Engineer: The target is a DUF4258 domain-containing protein from Alphaproteobacteria, possibly just one domain of it. The site mixes exposed hydrocarbon with charged side chains and backbone polar groups, so a binder has to cover the greasy parts without stranding the polar ones.

The target sequence is MFKEQPWNEADATYAIRTIARSDEFDLFPTAHALEQMGQRNLIMGDVLNALKTGFVRRSSTPSTQDGFHKYVVEAITPNSSPREIGVVAIPDHARCHIKVVTVMWIDETANVAGSIIGE

The starting minibinder is EEFEFDEDEDEDEDELDDEDDEDLDEFISKLLKKNGGGRRGYNAAKRAMMRLMMDENGNMDPETRRLARKEFRRLFRIYRRYERRRRRRRQ

Backbone model:
Amino acid sequence: MFKEQPWNEADATYAIRTIARSDEFDLFPTAHALEQMGQRNLIMGDVLNALKTGFVRRSSTPSTQDGFHKYVVEAITPNSSPREIGVVAIPDHARCHIKVVTVMWIDETANVAGSIIGE
Amino acid sequence: EEFEFDEDEDEDEDELDDEDDEDLDEFISKLLKKNGGGRRGYNAAKRAMMRLMMDENGNMDPETRRLARKEFRRLFRIYRRYERRRRRRRQ
Repeated sequence: MFKEQPWNEADATYAIRTIARSDEFDLFPTAHALEQMGQRNLIMGDVLNALKTGFVRRSSTPSTQDGFHKYVVEAITPNSSPREIGVVAIPDHARCHIKVVTVMWIDETANVAGSIIGE
Repeated sequence: EEFEFDEDEDEDEDELDDEDDEDLDEFISKLLKKNGGGRRGYNAAKRAMMRLMMDENGNMDPETRRLARKEFRRLFRIYRRYERRRRRRRQ
């Protein structure tokens, strides 16, 4: 069903939403992501909402794991509204997993997806 | 508070190879150190994670509840690993 990564923006949007809406889906937040959520008063429900309904509007960047890429999923969520958050995600379609690297306010980022994700 | 997880499931030894737990290890270690380590630090980490899972009304939808249970199991495994390392250092 899914191509090998990296995906373009439209394919990434579709793939991430499909993974996140699956009954077998597992989410793997990093410690950094949890800290960033706490600082922004965001909860897991906001991240799940973003992954299911958000859009990828930036080019991916490579992750440290071969064959995987980071994507910024943009959304307005229940606790973010009216601000737009970015969820930095590494999807693994074969295992039906998404790792969440961090969250951020889109209005505070420069127009540079790679720099924020850059690890 | 009213949401509880069973901490005594069969989660021995095999968790040491799980790459997904590496980043959480730092999070847990910081909380354990802040609270003097041990059970007190673990309980502080549980409370912090609970706040990230519940909405303003203290509610948790079924999907979030499933993920929360998984995350609390991960937290417990990391805590046990941290405590095993501390015991070895003291021996």

Analyst: Every structure and outcome here is a computed prediction, with no experimental check. The site consists of a short strand and neighboring helices and loops. The binder's first helix lies against target A31 and E35, its second against L34, M37 and M44, and its third along the strand from D26 to P29.

Engineer: With that design as the baseline, what do E19R and F27L do together?

Analyst: The candidate ranks lower. Binder F27, in the first helix, rests on target A31 and E35, while loop residue E19 only grazes target Q65. The variant cannot be placed reliably, so its contacts are unknown. Leucine may cover less surface than the ring, but the charge reversal could also matter.

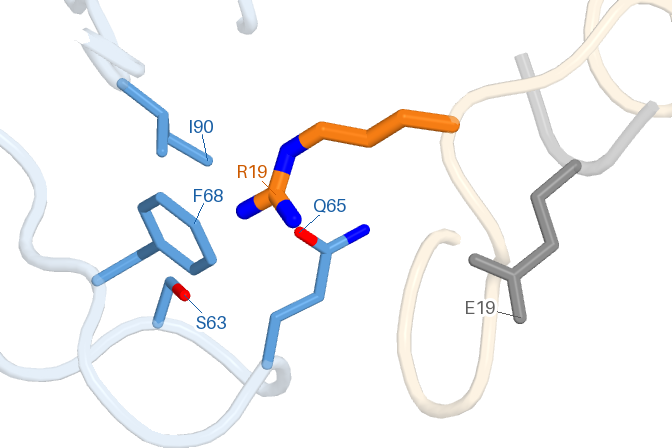
E19R laid onto the earlier design's pose near target S63, Q65, F68 and I90, with the old side chain gray, the new one orange and target residues blue. Dashes in these pictures mark polar contacts in a single prediction; the text counts only contacts that most of the models share.

Engineer: What about M60Y?

Analyst: It scores below the baseline. Binder M60 sits in the loop before the third helix and makes no consistent contact with the target. With tyrosine there, the docking becomes uncertain, and the contacts do not say why.

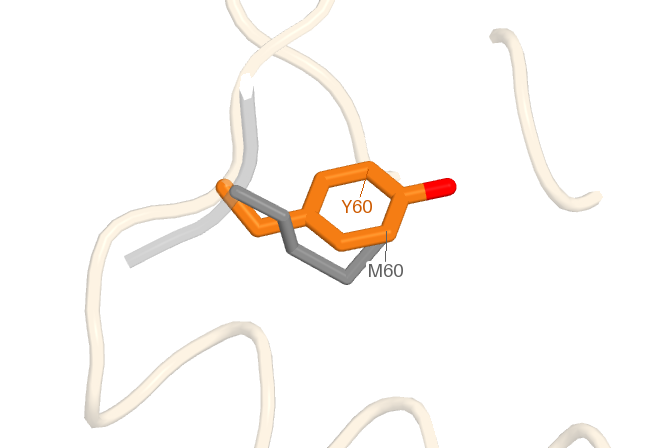
M60Y, with no target residue close enough to draw.

Engineer: And T64I?

Analyst: This substitution is predicted to stabilize the complex greatly, and the candidate becomes the baseline. In the binder's third helix, threonine only brushes target M44, G45 and L48, whereas isoleucine settles against all three. Replacing a hydroxyl with a larger hydrocarbon group plausibly suits this nonpolar patch. Binder K70 also takes over from R74 against target F28, and binder K30 loses its salt bridge to target E35.

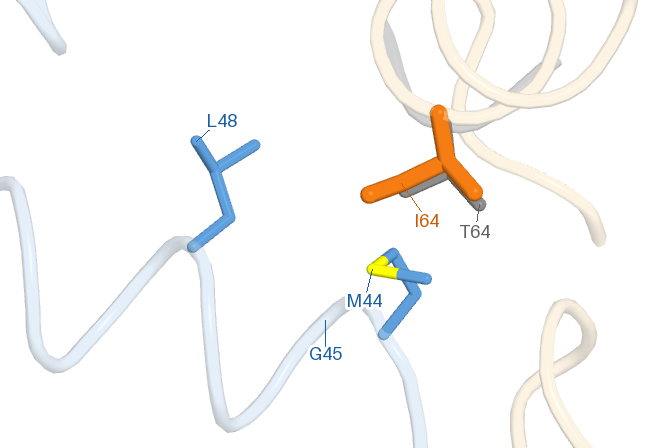
T64I beside target M44, G45 and L48.

Engineer: How do R51Y, D55Q and L67T fare as a set?

Analyst: They rank far lower. Binder R51 in the second helix and D55 in the following loop only skim target I43, but L67, in the third helix, nestles among target F25, D26, L27 and L48. No trustworthy arrangement emerges for the variant. A short, polar threonine could leave that surface poorly filled, though the three effects cannot be separated.

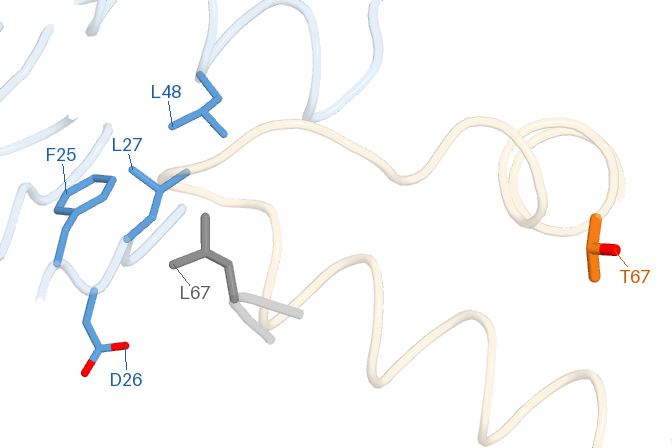
L67T laid onto the earlier design's pose, with target F25, D26, L27 and L48.

Engineer: What happens with E71Q?

Analyst: The model predicts that it destabilizes the complex. Binder E71, in the third helix, lightly touches target P29, and glutamine instead grazes L27 and F28 as the binder repositions. Binder R66 gains a hydrogen bond to the target's D23 backbone, but binder F27 leaves target E35. No salt bridge is lost, so the cost of removing the charge may be indirect.

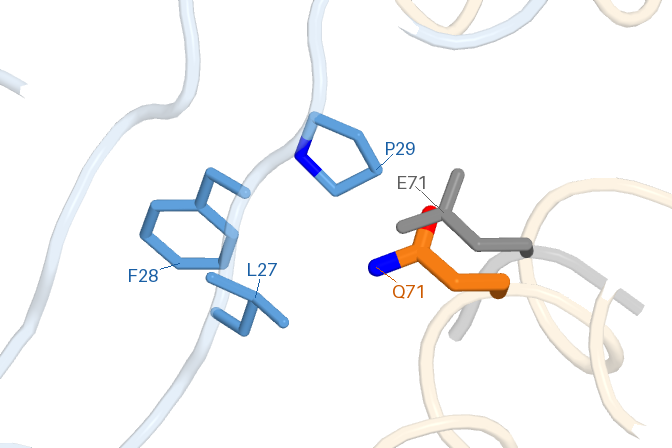
E71Q with target L27, F28 and P29.

Engineer: Suppose we combine L24F, L52M and E63S.

Analyst: That scores about level with the baseline and is not carried forward. In the first helix, phenylalanine turns glancing contacts into firmer ones with target T30, A31 and L34. In the second, methionine keeps leucine's contacts with target L34 and M37 and its backbone hydrogen bond to M44.

In the third helix, serine lies against target F25, giving up glutamate's contact with L48 and salt bridge to K52. The binder moves, and its D61 picks up both. Binder F27 loses target A31, and binder L67 trades target F25 and D26 for P29. Gains and losses may simply cancel.

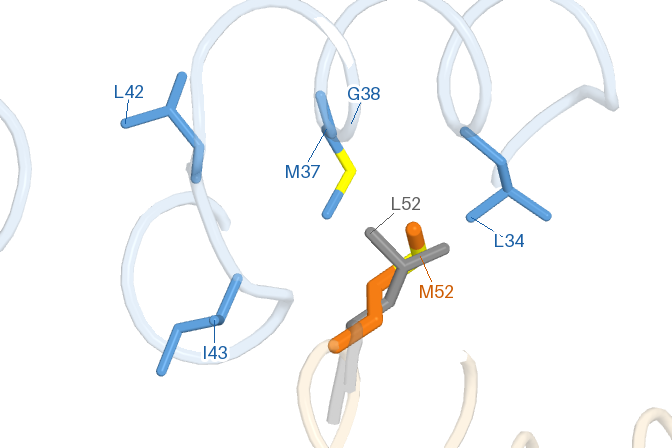
L52M with target L34, M37, G38, L42 and I43.

Engineer: How about D17E with L67Q?

Analyst: The pair scores below the baseline. Binder loop position 17 has no lasting target contact with either acid. Glutamine at 67 meets only target P29, abandoning leucine's neighbors, and binder K70 loses target F28. Binder D61 and E63 newly reach target L48 and F25, respectively. The lost leucine contacts are the likelier cause.

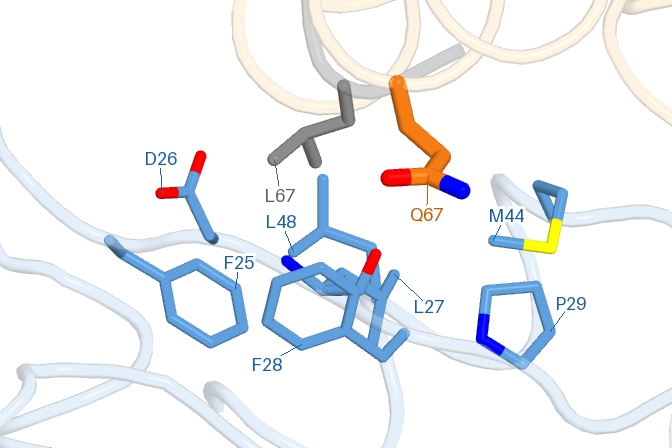
L67Q with target F25 through P29, M44 and L48.

Engineer: What do you get for E19T and L52F?

Analyst: A candidate that ranks lower. Binder position 19 stays off the target. Phenylalanine at 52 retains the contacts with target L34 and M37 and the backbone bond to M44, and it adds G38. Extra contact need not mean a better fit: the rigid ring may crowd the spot, although E19T could contribute.

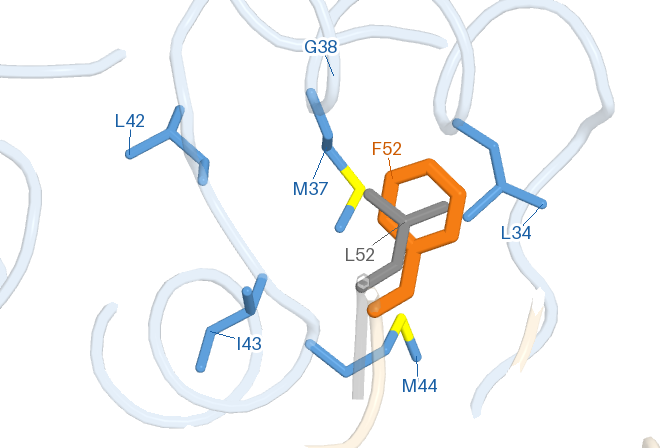
L52F with target L34, M37, G38 and L42 through M44.

Engineer: And E19S with L52I?

Analyst: These are predicted to destabilize the complex severely. The model finds no dependable placement, so neither new side chain's contacts can be read. Isoleucine branches next to the backbone, which might disturb both the binder's helix and its hydrogen bond to target M44. Again, position 19 changes too, so this remains an inference.

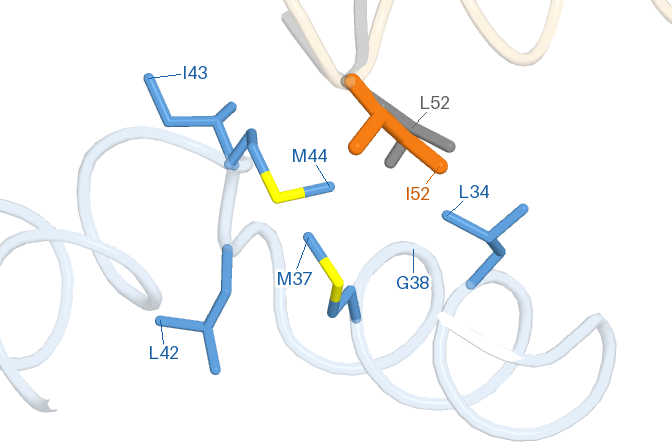
L52I with target L34, M37, G38 and L42 through M44.

Engineer: What does M60Y do now that the baseline carries I64?

Analyst: It ranks far lower. Methionine still has no regular partner on the target, and tyrosine again leaves the docking unresolved. Perhaps the binder's loop accommodates a bulky ring poorly.

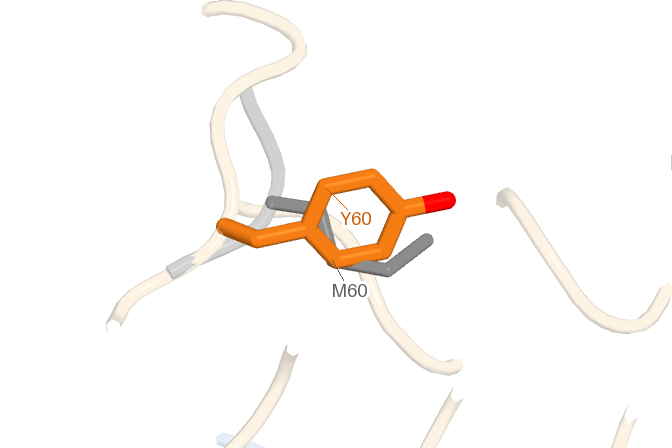
M60Y, with no target residue near enough to show.

Engineer: What about L67Q by itself?

Analyst: Alone, it scores far below the baseline. Glutamine hydrogen-bonds to the backbone of target F25 and L27 and lies against D26 and L27, but it loses leucine's nonpolar contacts with F25 and L48. Binder K70 also leaves target F28. Those hydrogen bonds apparently fail to repay the lost hydrophobic burial, perhaps because the amide must shed water to form them.

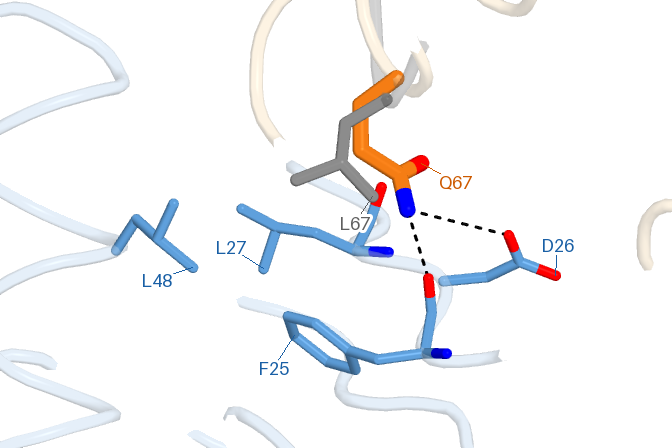
L67Q with target F25, D26, L27 and L48.

Engineer: How does D20G with M53F come out?

Analyst: It ranks higher and becomes the baseline. Binder loop position 20 makes no persistent contact here as aspartate or glycine. At 53, in the second helix, phenylalanine leans on target M44 just as methionine does. An aromatic face may suit that sulfur-containing side chain, or glycine may relax the loop, but the contacts do not distinguish these explanations.

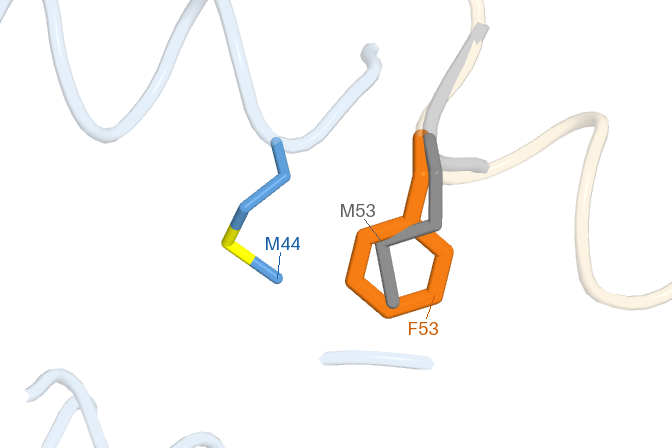
M53F beside target M44.

Engineer: Consider F27Y, K30R and K34R, all in the first helix.

Analyst: Together they are predicted to stabilize the complex, and all three pass into the baseline. Tyrosine preserves the ring's contacts with target A31, L34 and E35. Binder R30 forms a salt bridge with target E35, which the lysine was no longer making, while binder position 34 stays unengaged. Arginine's broad charged group pairs well with a carboxylate, so the bridge is a plausible contributor, but no substitution is isolated.

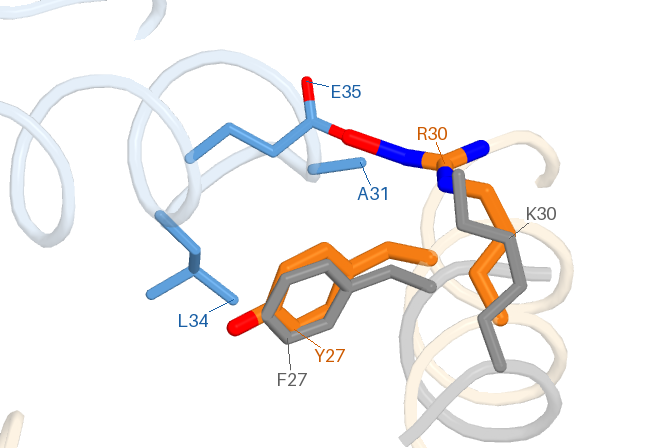
F27Y and K30R with target A31, L34 and E35.

Engineer: And M60Y in this background?

Analyst: It scores far below the baseline. Neither side chain engages the target consistently, yet the binder sits differently with tyrosine. Losing in three backgrounds suggests an effect on the binder's own shape, though the contacts cannot establish one.

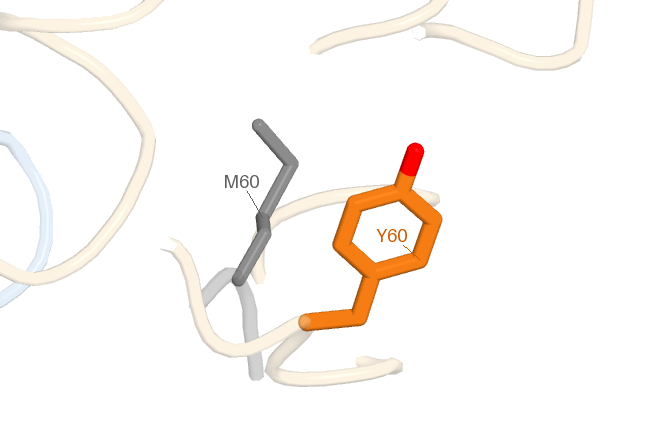
M60Y, with no target residue within drawing range.

Engineer: What if L67Q comes with A68M?

Analyst: The candidate ranks much lower. Glutamine touches target L27 and hydrogen-bonds to its backbone, but leucine's contacts with F25, D26 and L48 disappear. Its helix neighbor, binder position 68, stays clear of the target. The binder shifts, and its R66 gains a salt bridge to target D26, evidently without making up the loss.

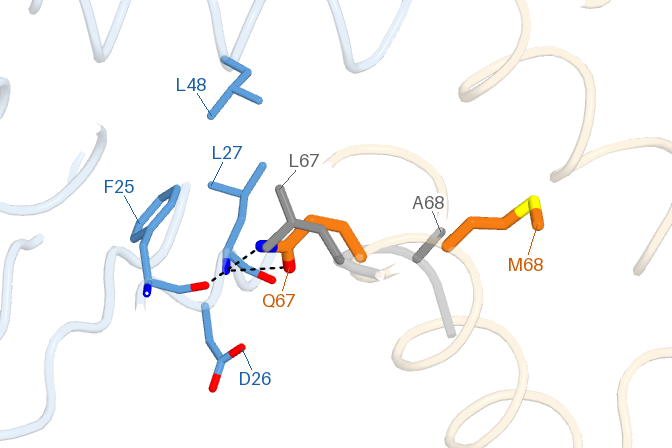
L67Q and A68M with target F25, D26, L27 and L48.

Engineer: And A68M alone?

Analyst: It is predicted to destabilize the complex strongly. Methionine makes no stable target contact, yet binder L67 loses target F25 and D26. Binder L24 reaches target A31, and binder R66 again pairs with target D26. The added bulk may disturb how the binder's helices fit together, so the previous loss cannot be assigned to glutamine alone.

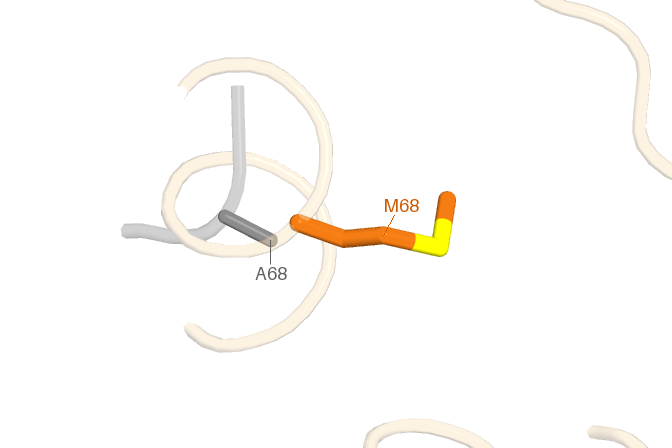
A68M, with no target residue close enough to draw.

Engineer: How do D23R and F53Q compare with the baseline?

Analyst: They score far below it. In the first helix, binder D23 grazes target A31 and H32, and arginine grazes only A31. Glutamine at 53 scarcely reaches target M44, where phenylalanine sits snugly. Losing that nonpolar cover is a reasonable explanation, but the charge reversal may share responsibility.

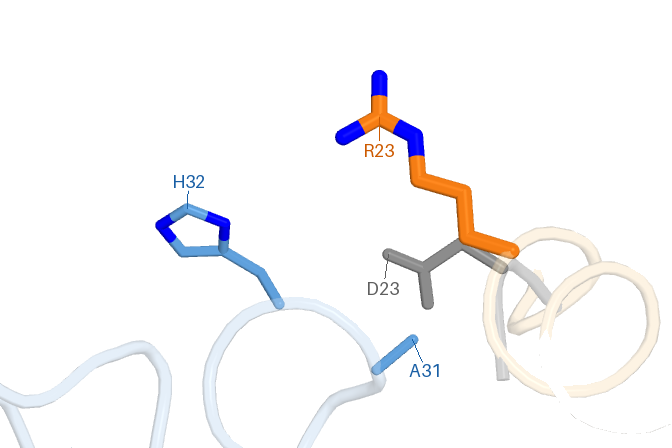
D23R near target A31 and H32.

Engineer: What about R40A, M54P and E71Q?

Analyst: That combination ranks far lower. Binder position 40, in the second helix, remains off the target. Proline at loop position 54 contacts target I43 more firmly than methionine, and position 71 keeps target P29. However, the binder moves: its L67 loses target F25 and L48, and its K70 loses a hydrogen bond to the target's L27 backbone. Proline may constrain the loop, although E71Q alone also lost ground earlier.

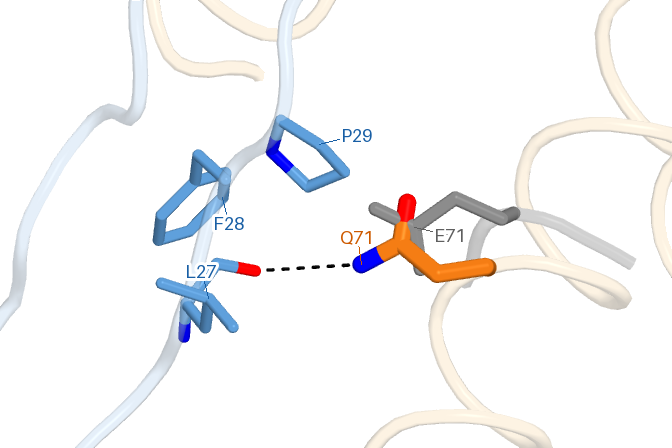
E71Q with target L27, F28 and P29.

Engineer: Which design comes out best overall?

Analyst: The one carrying D20G, F27Y, K30R, K34R, M53F and T64I. It ranks far higher than the start, and its interface is predicted with confidence.

Its sequence is EEFEFDEDEDEDEDELDDEGDEDLDEYISRLLKRNGGGRRGYNAAKRAMMRLFMDENGNMDPEIRRLARKEFRRLFRIYRRYERRRRRRRQ

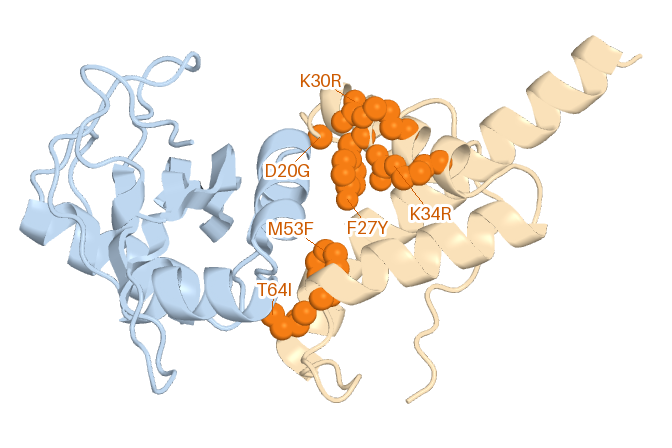
The whole final complex, with the target pale blue, the binder pale orange and side chains that differ from the start as orange spheres.

Engineer: So what does this target want from a binder?

Analyst: The predictions favor a hydrophobic center. Binder I64 covers target M44 and L48, the clearest gain from a single substitution, and binder L67 spans target F25 through L27 and L48. Binder position 53 suits a nonpolar side chain such as phenylalanine against target M44. Position 52 suits leucine, or possibly methionine, against target L34 and M37, with its backbone bonded to M44. An aromatic ring at binder 27 covers target A31, L34 and E35.

Around that center, the favored design pairs binder R30, E63 and K70 with target E35, K52 and D26, respectively. Binder R66 and K70 hydrogen-bond to the target's F25 and L27 backbone, and binder E71 lies against target P29.

The predictions disfavor polar replacements for binder L67, glutamine at 71, tyrosine at 60 and methionine at 68, even though those last two positions lie off the interface. With less certainty, since other substitutions came along, they also disfavor leucine at 27, phenylalanine or isoleucine at 52, and glutamine at 53.